Minibinder variants against bacterial 5-hydroxyisourate hydrolase

The target was bacterial 5-hydroxyisourate hydrolase, an enzyme of uric acid breakdown. Its binding site consisted of several strands and their adjoining loops, which an 83-residue minibinder met with a sheet and a helix.

Target sequence: MSLQNEAAGRLTTHVLDTASGKPAAKLRIDLFRIDGDRLMPLHSTRTNEDGRCNKPLLTGADMRSGAYELRFHVGEYFASEPVTGQTPFLDVVPVRFGIDDEKVHYHVPLLVAPFGYSTYRGS

Starting binder: GHERIEFSVQVSDDVSAAVILDIKDDEGGDPDYIEATILTIIEDKARGAIVILPYTARYKKEDVEEVKERARRLVKALEDDLQ

Co-folded model of the target and the binder:
Amino acid sequence: MSLQNEAAGRLTTHVLDTASGKPAAKLRIDLFRIDGDRLMPLHSTRTNEDGRCNKPLLTGADMRSGAYELRFHVGEYFASEPVTGQTPFLDVVPVRFGIDDEKVHYHVPLLVAPFGYSTYRGS
Amino acid sequence: GHERIEFSVQVSDDVSAAVILDIKDDEGGDPDYIEATILTIIEDKARGAIVILPYTARYKKEDVEEVKERARRLVKALEDDLQ
């Protein structure tokens, strides 16, 4: 009998727009694995209407220990209309974090408004 | 005037969230406007963490009830996320 069929953990996120009080829908998220000085692109997606990803950002065999970075494209999100000539204060919010235990759930959410953000390791 | 409203939930023994809405008269003195701060707070006693994010904006007085609804909606979204 193979013991290699143990359930793996997963990586998830949730983006809440604290200015509107709504989940941040259709917000682009890029995921990278960090290899020394290199950012290795793994995955790009957009949040759904609940501000979550329809699939975990990492699951199954892809759930490996190491260093990662999420990039949240908040400037694009807050620009609900084309705004010529303006540079948003927050454009891309990077969150670098580590996964140590491949069998547990890592939830890395973002609270964001136009001029600030907070992140934490959620449940 | 000055109005302060708290919307809060206890998600578990160790995890709580609050949205504090602070509404005050317009800084510039325009009677048709207010200034509101939506202060989001998460406390996780098991991790010894407090997460805070303020957002301040200027609103027309006629929009005060919508701003209150945003705060109420936000605390519900936090509760759903923290479970």

All structures and outcomes here came from a structure prediction model, and real binding may differ.

In the starting design, the binder's fourth strand made a backbone hydrogen bond from I52 to target S118 and placed V51, L53 and Y55 against the target. The binder's helix ran from R70, beside target A19 and S20, to D81 and L82, near target Y120. Each mutant was compared with the baseline, the best design up to that point. All mutations were in the binder.

The first mutant was L53->W + R73->Y. L53 had nestled among target T18, L111, V112, G116 and Y117, while R73 hydrogen bonded to the backbone of target S20 and G21. Predicted binding was weaker. The model could not place this binder reliably, so no contacts explained the loss.

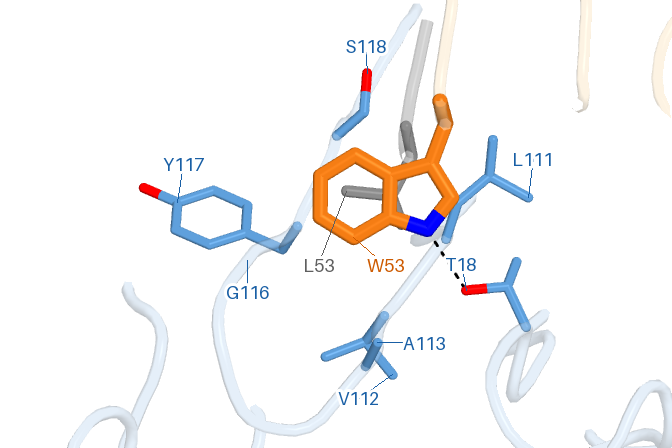
L53->W near target T18, L111 and Y117, with the old side chain gray, the new one orange and target residues blue. These views use one predicted model apiece and draw its polar contacts as dashes; the discussion ignores those that don't recur across predictions.

Y55->L + L74->F replaced a strand tyrosine lying against target A19, A113 and P114 and a helix leucine touching target T18 and G21. The pair was predicted to destabilize the complex severely, and its binding mode was uncertain. Losing a flat ring at 55 or adding bulk at 74 could have been responsible.

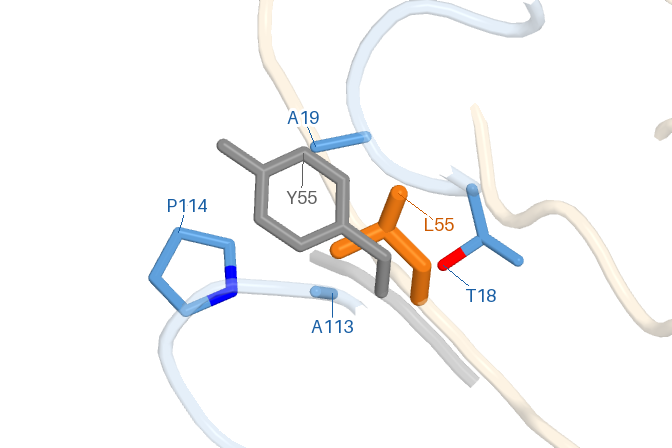
Y55->L beside target A19, A113 and P114.

In R47->D + I52->Y + D81->H, the old arginine had bonded to the backbone of target R121, close to its positive charge, and I52 to target S118. D81 had hydrogen bonded to target H14, H107 and Y120 and formed a salt bridge with target R52. Predicted affinity rose sharply, and this became the baseline. H81 kept a bond to target H14 and also pressed against P109 and L111, while the binder's D80 gained a backbone hydrogen bond with target R52. Y52 preserved the strand bond, and D47 made no lasting contact. The histidine ring may have suited this partly nonpolar patch better than a carboxylate, though its effect was not isolated.

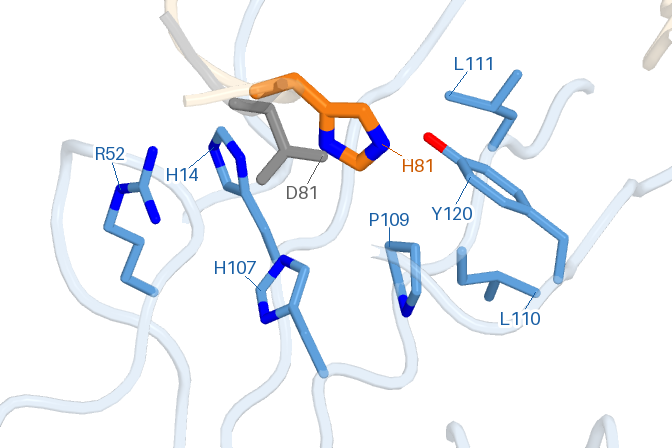
D81->H among target H14, R52, H107, P109 and L111.

L53->V + Y55->I changed the strand residues covering target L111 and P114, respectively. This mutant underperformed badly in silico and had no dependable pose. Beta-branched residues generally favor strands, but these may have lacked the reach of the originals.

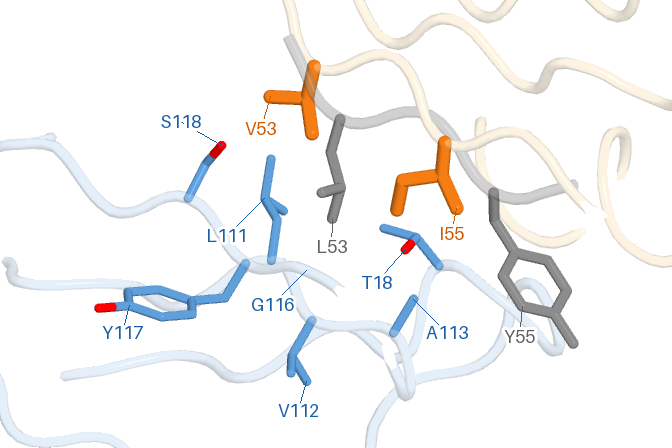
L53->V + Y55->I with target T18, L111, A113 and Y117.

R73->N + H81->D altered the arginine spanning target S20 to K22 and the histidine against target H14, P109 and L111. It was predicted to bind worse. N73 only grazed target G21. D81 recovered the salt bridge to target R52, but the nonpolar packing and the backbone bond from binder D80 disappeared, suggesting that the charge pair could not cover the combined losses.

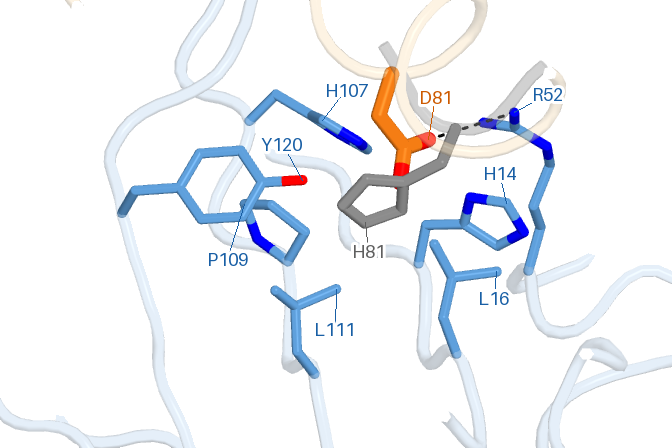
H81->D near target H14, R52 and H107.

L53->V + L78->V shortened leucines that had contacted the target's L111 patch and L16, respectively. Predicted affinity fell steeply. No reliable arrangement emerged, so poorer nonpolar packing was only a plausible explanation.

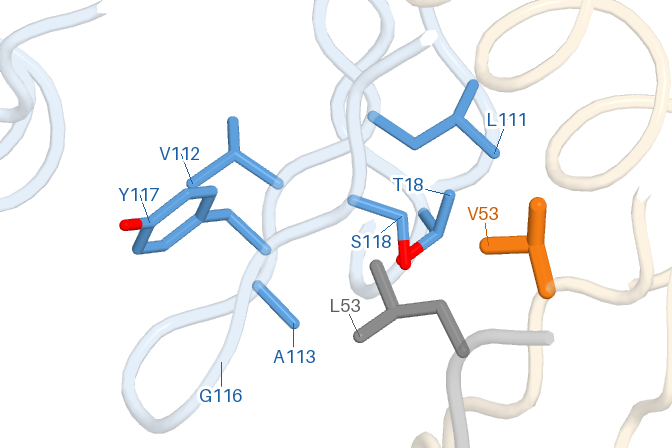
L53->V laid onto the baseline pose, near target T18, L111 and V112.

Y55->V + H81->E + L82->F replaced the tyrosine on target P114, the histidine on target H14 and a leucine just reaching target Y120. Predicted binding was weaker. V55 touched target T18, A19 and A113 but missed P114, and binder L53 lost target V112. E81 bonded to target H14, H107 and Y120 without touching L111, and F82 rested on target Y120. The lost packing may have outweighed these gains.

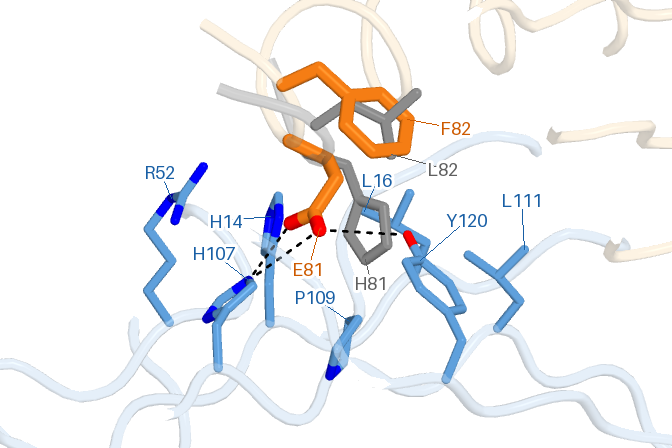
H81->E + L82->F with target H14, H107, P109 and Y120.

A49->L + Y52->T involved two residues of the fourth strand: A49 had no persistent contact, and Y52 held target S118 through the backbone. The mutations were predicted to stabilize the complex, and both were carried forward. L49 reached target Y120, probably extending the nonpolar cover that binder I42 and V51 gave that ring. T52 kept the backbone bond, as isoleucine and tyrosine had.

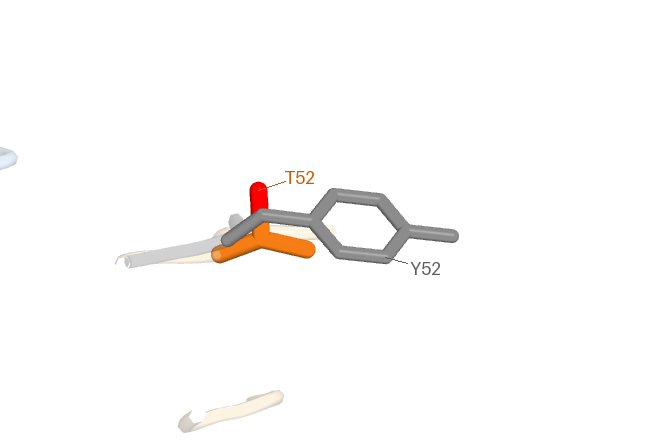
Y52->T, with no target residue close enough to be drawn.

L53->V + Y55->W + H81->N changed the strand contacts with target L111 and P114, along with the histidine, which now bonded to target H14 and Y120. The mutant was predicted to bind far worse and could not be positioned with confidence. Every mutant containing V53 had behaved this way, though valine was never tested alone.

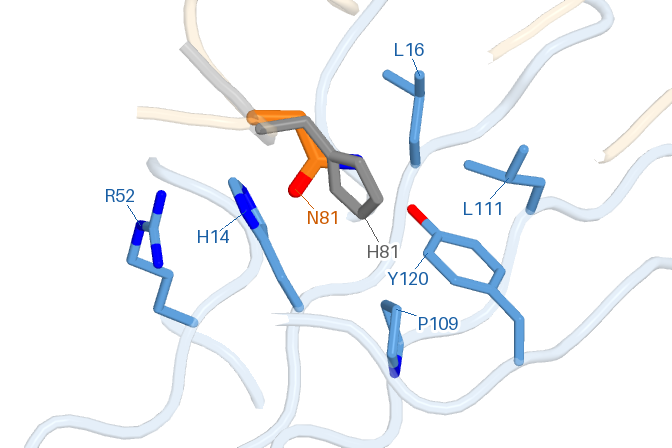
H81->N beside target H14, P109 and Y120.

Y55->F + R73->K + L74->K removed the hydroxyl from the ring on target P114 and put lysines at positions that had touched target S20 to K22 and target L16, T18 and G21. Predicted binding was much weaker, with no trustworthy pose. A charge in the nonpolar seat of L74 was a possible cause, but the milder changes could not be cleared.

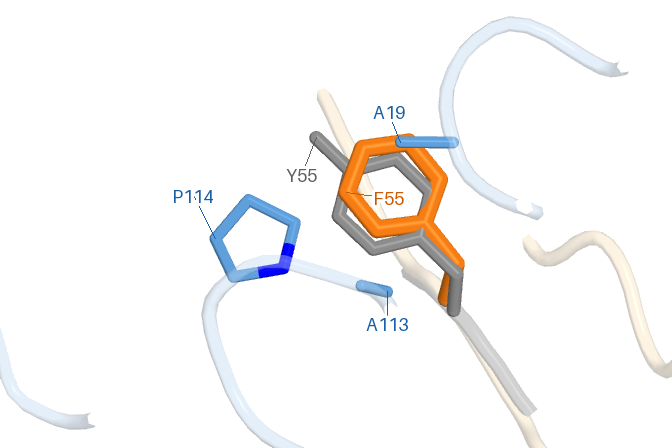
Y55->F against target A19, A113 and P114.

I38->H + R73->Q + L74->R changed those same helix positions and a third-strand isoleucine that brushed target T18 and A19. In silico it underperformed by a wide margin, and its placement was unresolved. The result again fitted, without proving, a dislike of positive charge at 74.

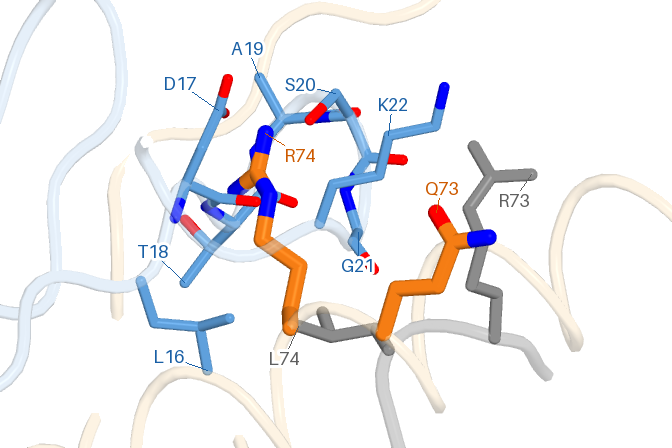
R73->Q + L74->R laid onto the baseline pose, near target L16, T18, G21 and K22.

I38->V + L53->F + R70->K altered the leucine on target L111 and two residues lightly touching the target loop around A19. Predicted affinity dropped sharply. F53 spread onto target A113 and S118, K70 touched target S20, and V38 had no stable contact. However, the backbone bond from binder T52 to target S118 was lost, suggesting that the larger ring disturbed the strand's fit.

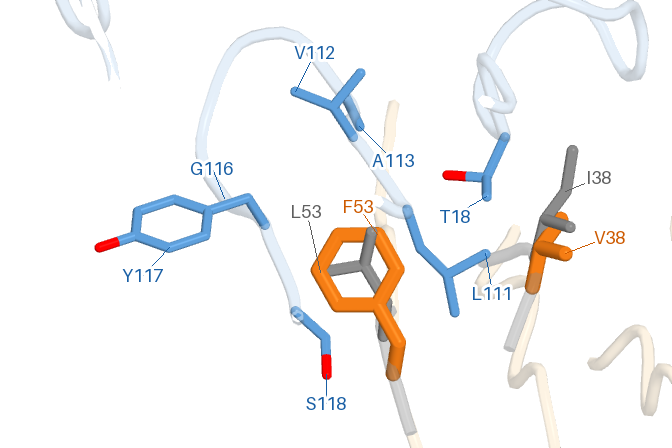
I38->V + L53->F with target T18, L111, A113 and S118.

R70->W + R73->W + D80->N replaced the arginines along target A19 to K22 and the aspartate whose backbone bond reached target R52. The combination was predicted to destabilize the complex greatly. W70 lay on target A19 and S20 and bonded to the S20 backbone, and N80 kept its bond, but W73 left the target. Losing the hold of R73 was the likeliest cost.

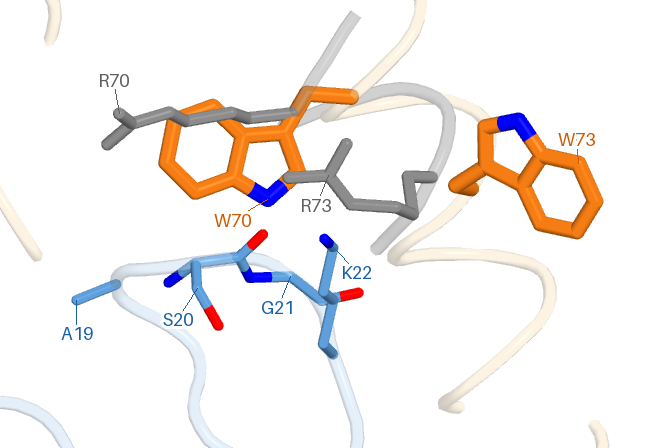
R70->W + R73->W beside target A19, S20, G21 and K22.

R73->N + H81->D was then applied to the baseline containing L49, again replacing the partners of target S20 and H14. Predicted binding was weaker. N73 scarcely reached target G21, and D81 paired with target R52 but gave up target L16, P109 and L111. Binder I42 and L74 also lost packing, so the damage seemed to extend beyond the mutated sites.

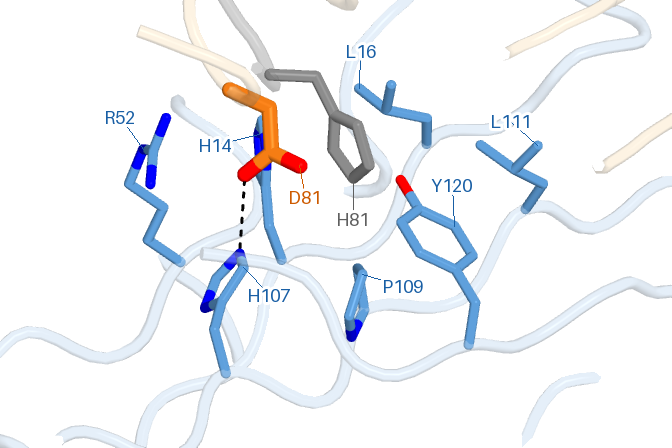
H81->D among target H14, L16, R52 and H107.

D47->R + A77->L changed a loop aspartate with no regular partner and a helix alanine touching target L16. This mutant outperformed the baseline in silico and replaced it. R47 regained its bond to the backbone of target R121, while L77 extended across target L16, K22 and P23. Either gain could have offset the packing lost by binder L74 and L78 on target L16, and by H81 on target L111.

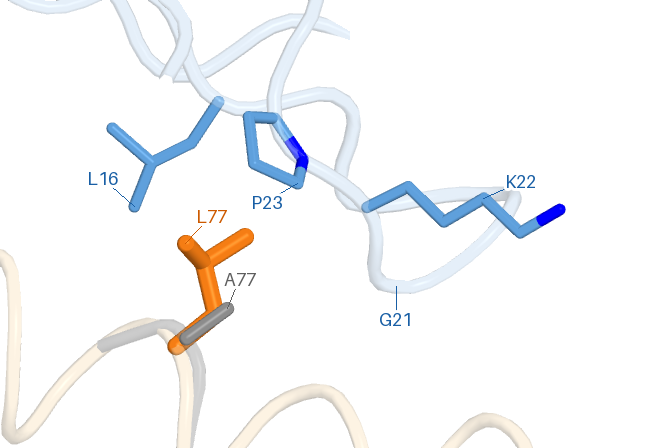
A77->L next to target L16, K22 and P23.

L53->Y + R70->Q replaced the central leucine and an arginine that now bonded to the backbone of target A19. It was predicted to bind much worse. Y53 bonded to the backbone of target G116 but gave up the leucine's contacts with target L111 and V112, while Q70 kept only target S20. As with phenylalanine, the ring appeared to fit this patch poorly.

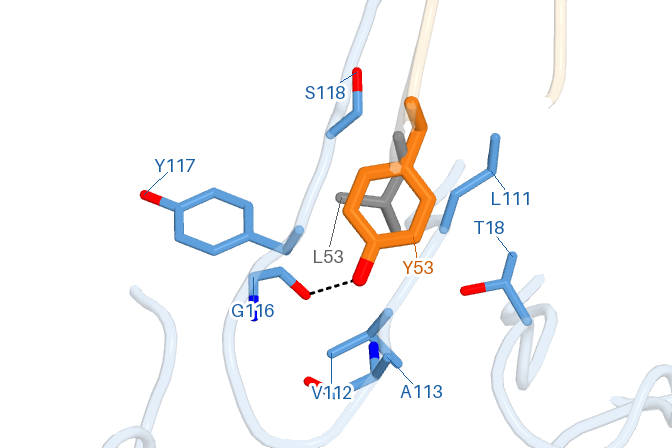
L53->Y with target L111, V112, G116 and S118.

I38->H + I42->V + R73->F altered residues that had skimmed target T18 and A19, rested on target L111 and Y120, and bonded to target S20, respectively. Predicted affinity fell a long way. H38 found no consistent partner, and V42 and F73 made only glancing contacts. The interface probably loosened at both ends, despite new packing by binder T40 and L78.

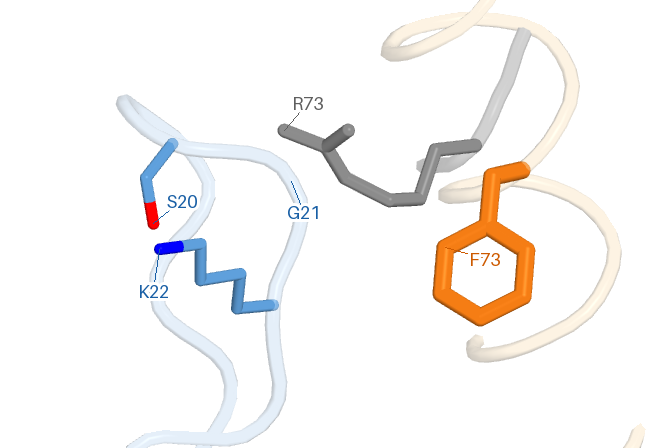
R73->F near target S20, G21 and K22.

I42->F + R47->M enlarged the residue against target L111 and Y120 and removed the arginine bonded to target R121. Predicted binding was far weaker. Crowding at 42 was conceivable, but the pose was too uncertain to show it.

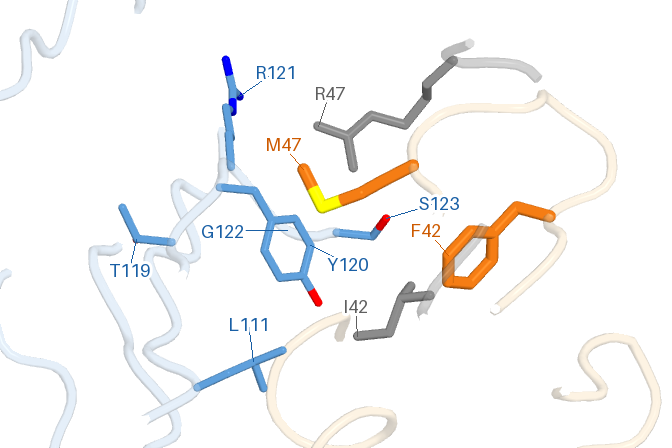
I42->F + R47->M laid onto the baseline pose, near target L111, Y120 and R121.

V51->F + L53->D + D80->K replaced the valine on target Y120, the leucine on target L111 and an aspartate that now formed a salt bridge with target R52. The mutant underperformed heavily in silico. F51 made broader contact and D53 hydrogen bonded to target S118, but the salt bridge, the backbone bond of binder T52 and the contact of Y55 with target P114 vanished. Burying a carboxylate on a nonpolar patch was probably costly, as was reversing the charge beside target R52.

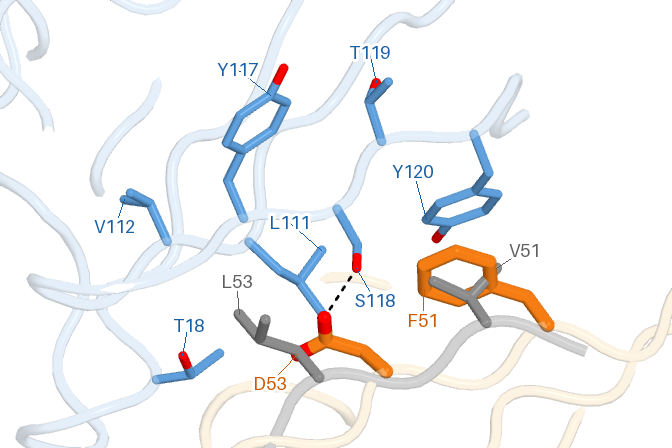
V51->F + L53->D with target L111, S118, T119 and Y120.

The best design overall was the baseline produced by D47->R + A77->L. It differed from the start by A49->L + I52->T + A77->L + D81->H, with position 47 back at arginine. Its interface was modelled confidently, and it was predicted to bind far better than the start.

Final binder: GHERIEFSVQVSDDVSAAVILDIKDDEGGDPDYIEATILTIIEDKARGLIVTLPYTARYKKEDVEEVKERARRLVKLLEDHLQ

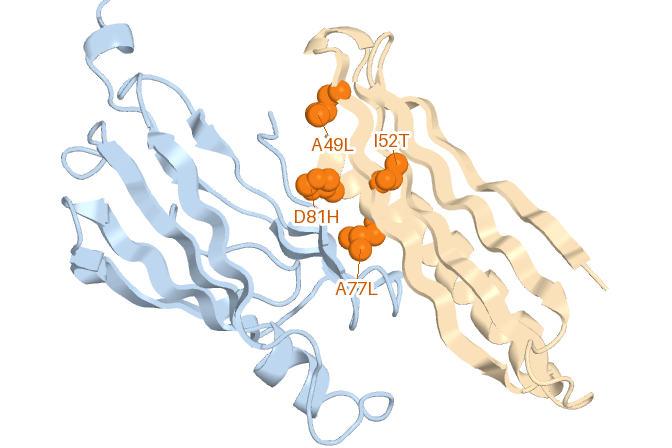
The final complex, with the target pale blue, the binder pale orange and side chains that differ from the start as orange spheres.

The predictions favored a binder strand with a backbone bond to target S118, leucine at 53 on the target's L111 patch and tyrosine at 55 over target P114. The side chain at 52 could vary. Around target Y120 they favored the aliphatic binder residues I42, L49 and V51. On the helix they favored arginines at 70 and 73 for the target loop's backbone, leucines at 74 and 77, aspartate at 80 beside target R52, and histidine at 81, which combined hydrogen bonding with packing around target H14.

They disfavored smaller, aromatic or charged residues at 53, replacement of Y55 or R73, positive charge or a ring at 74, and acids at 81. Because the mutations always came in groups, these preferences were inferred from combinations and were best supported at the repeatedly varied positions 53, 55, 73 and 81.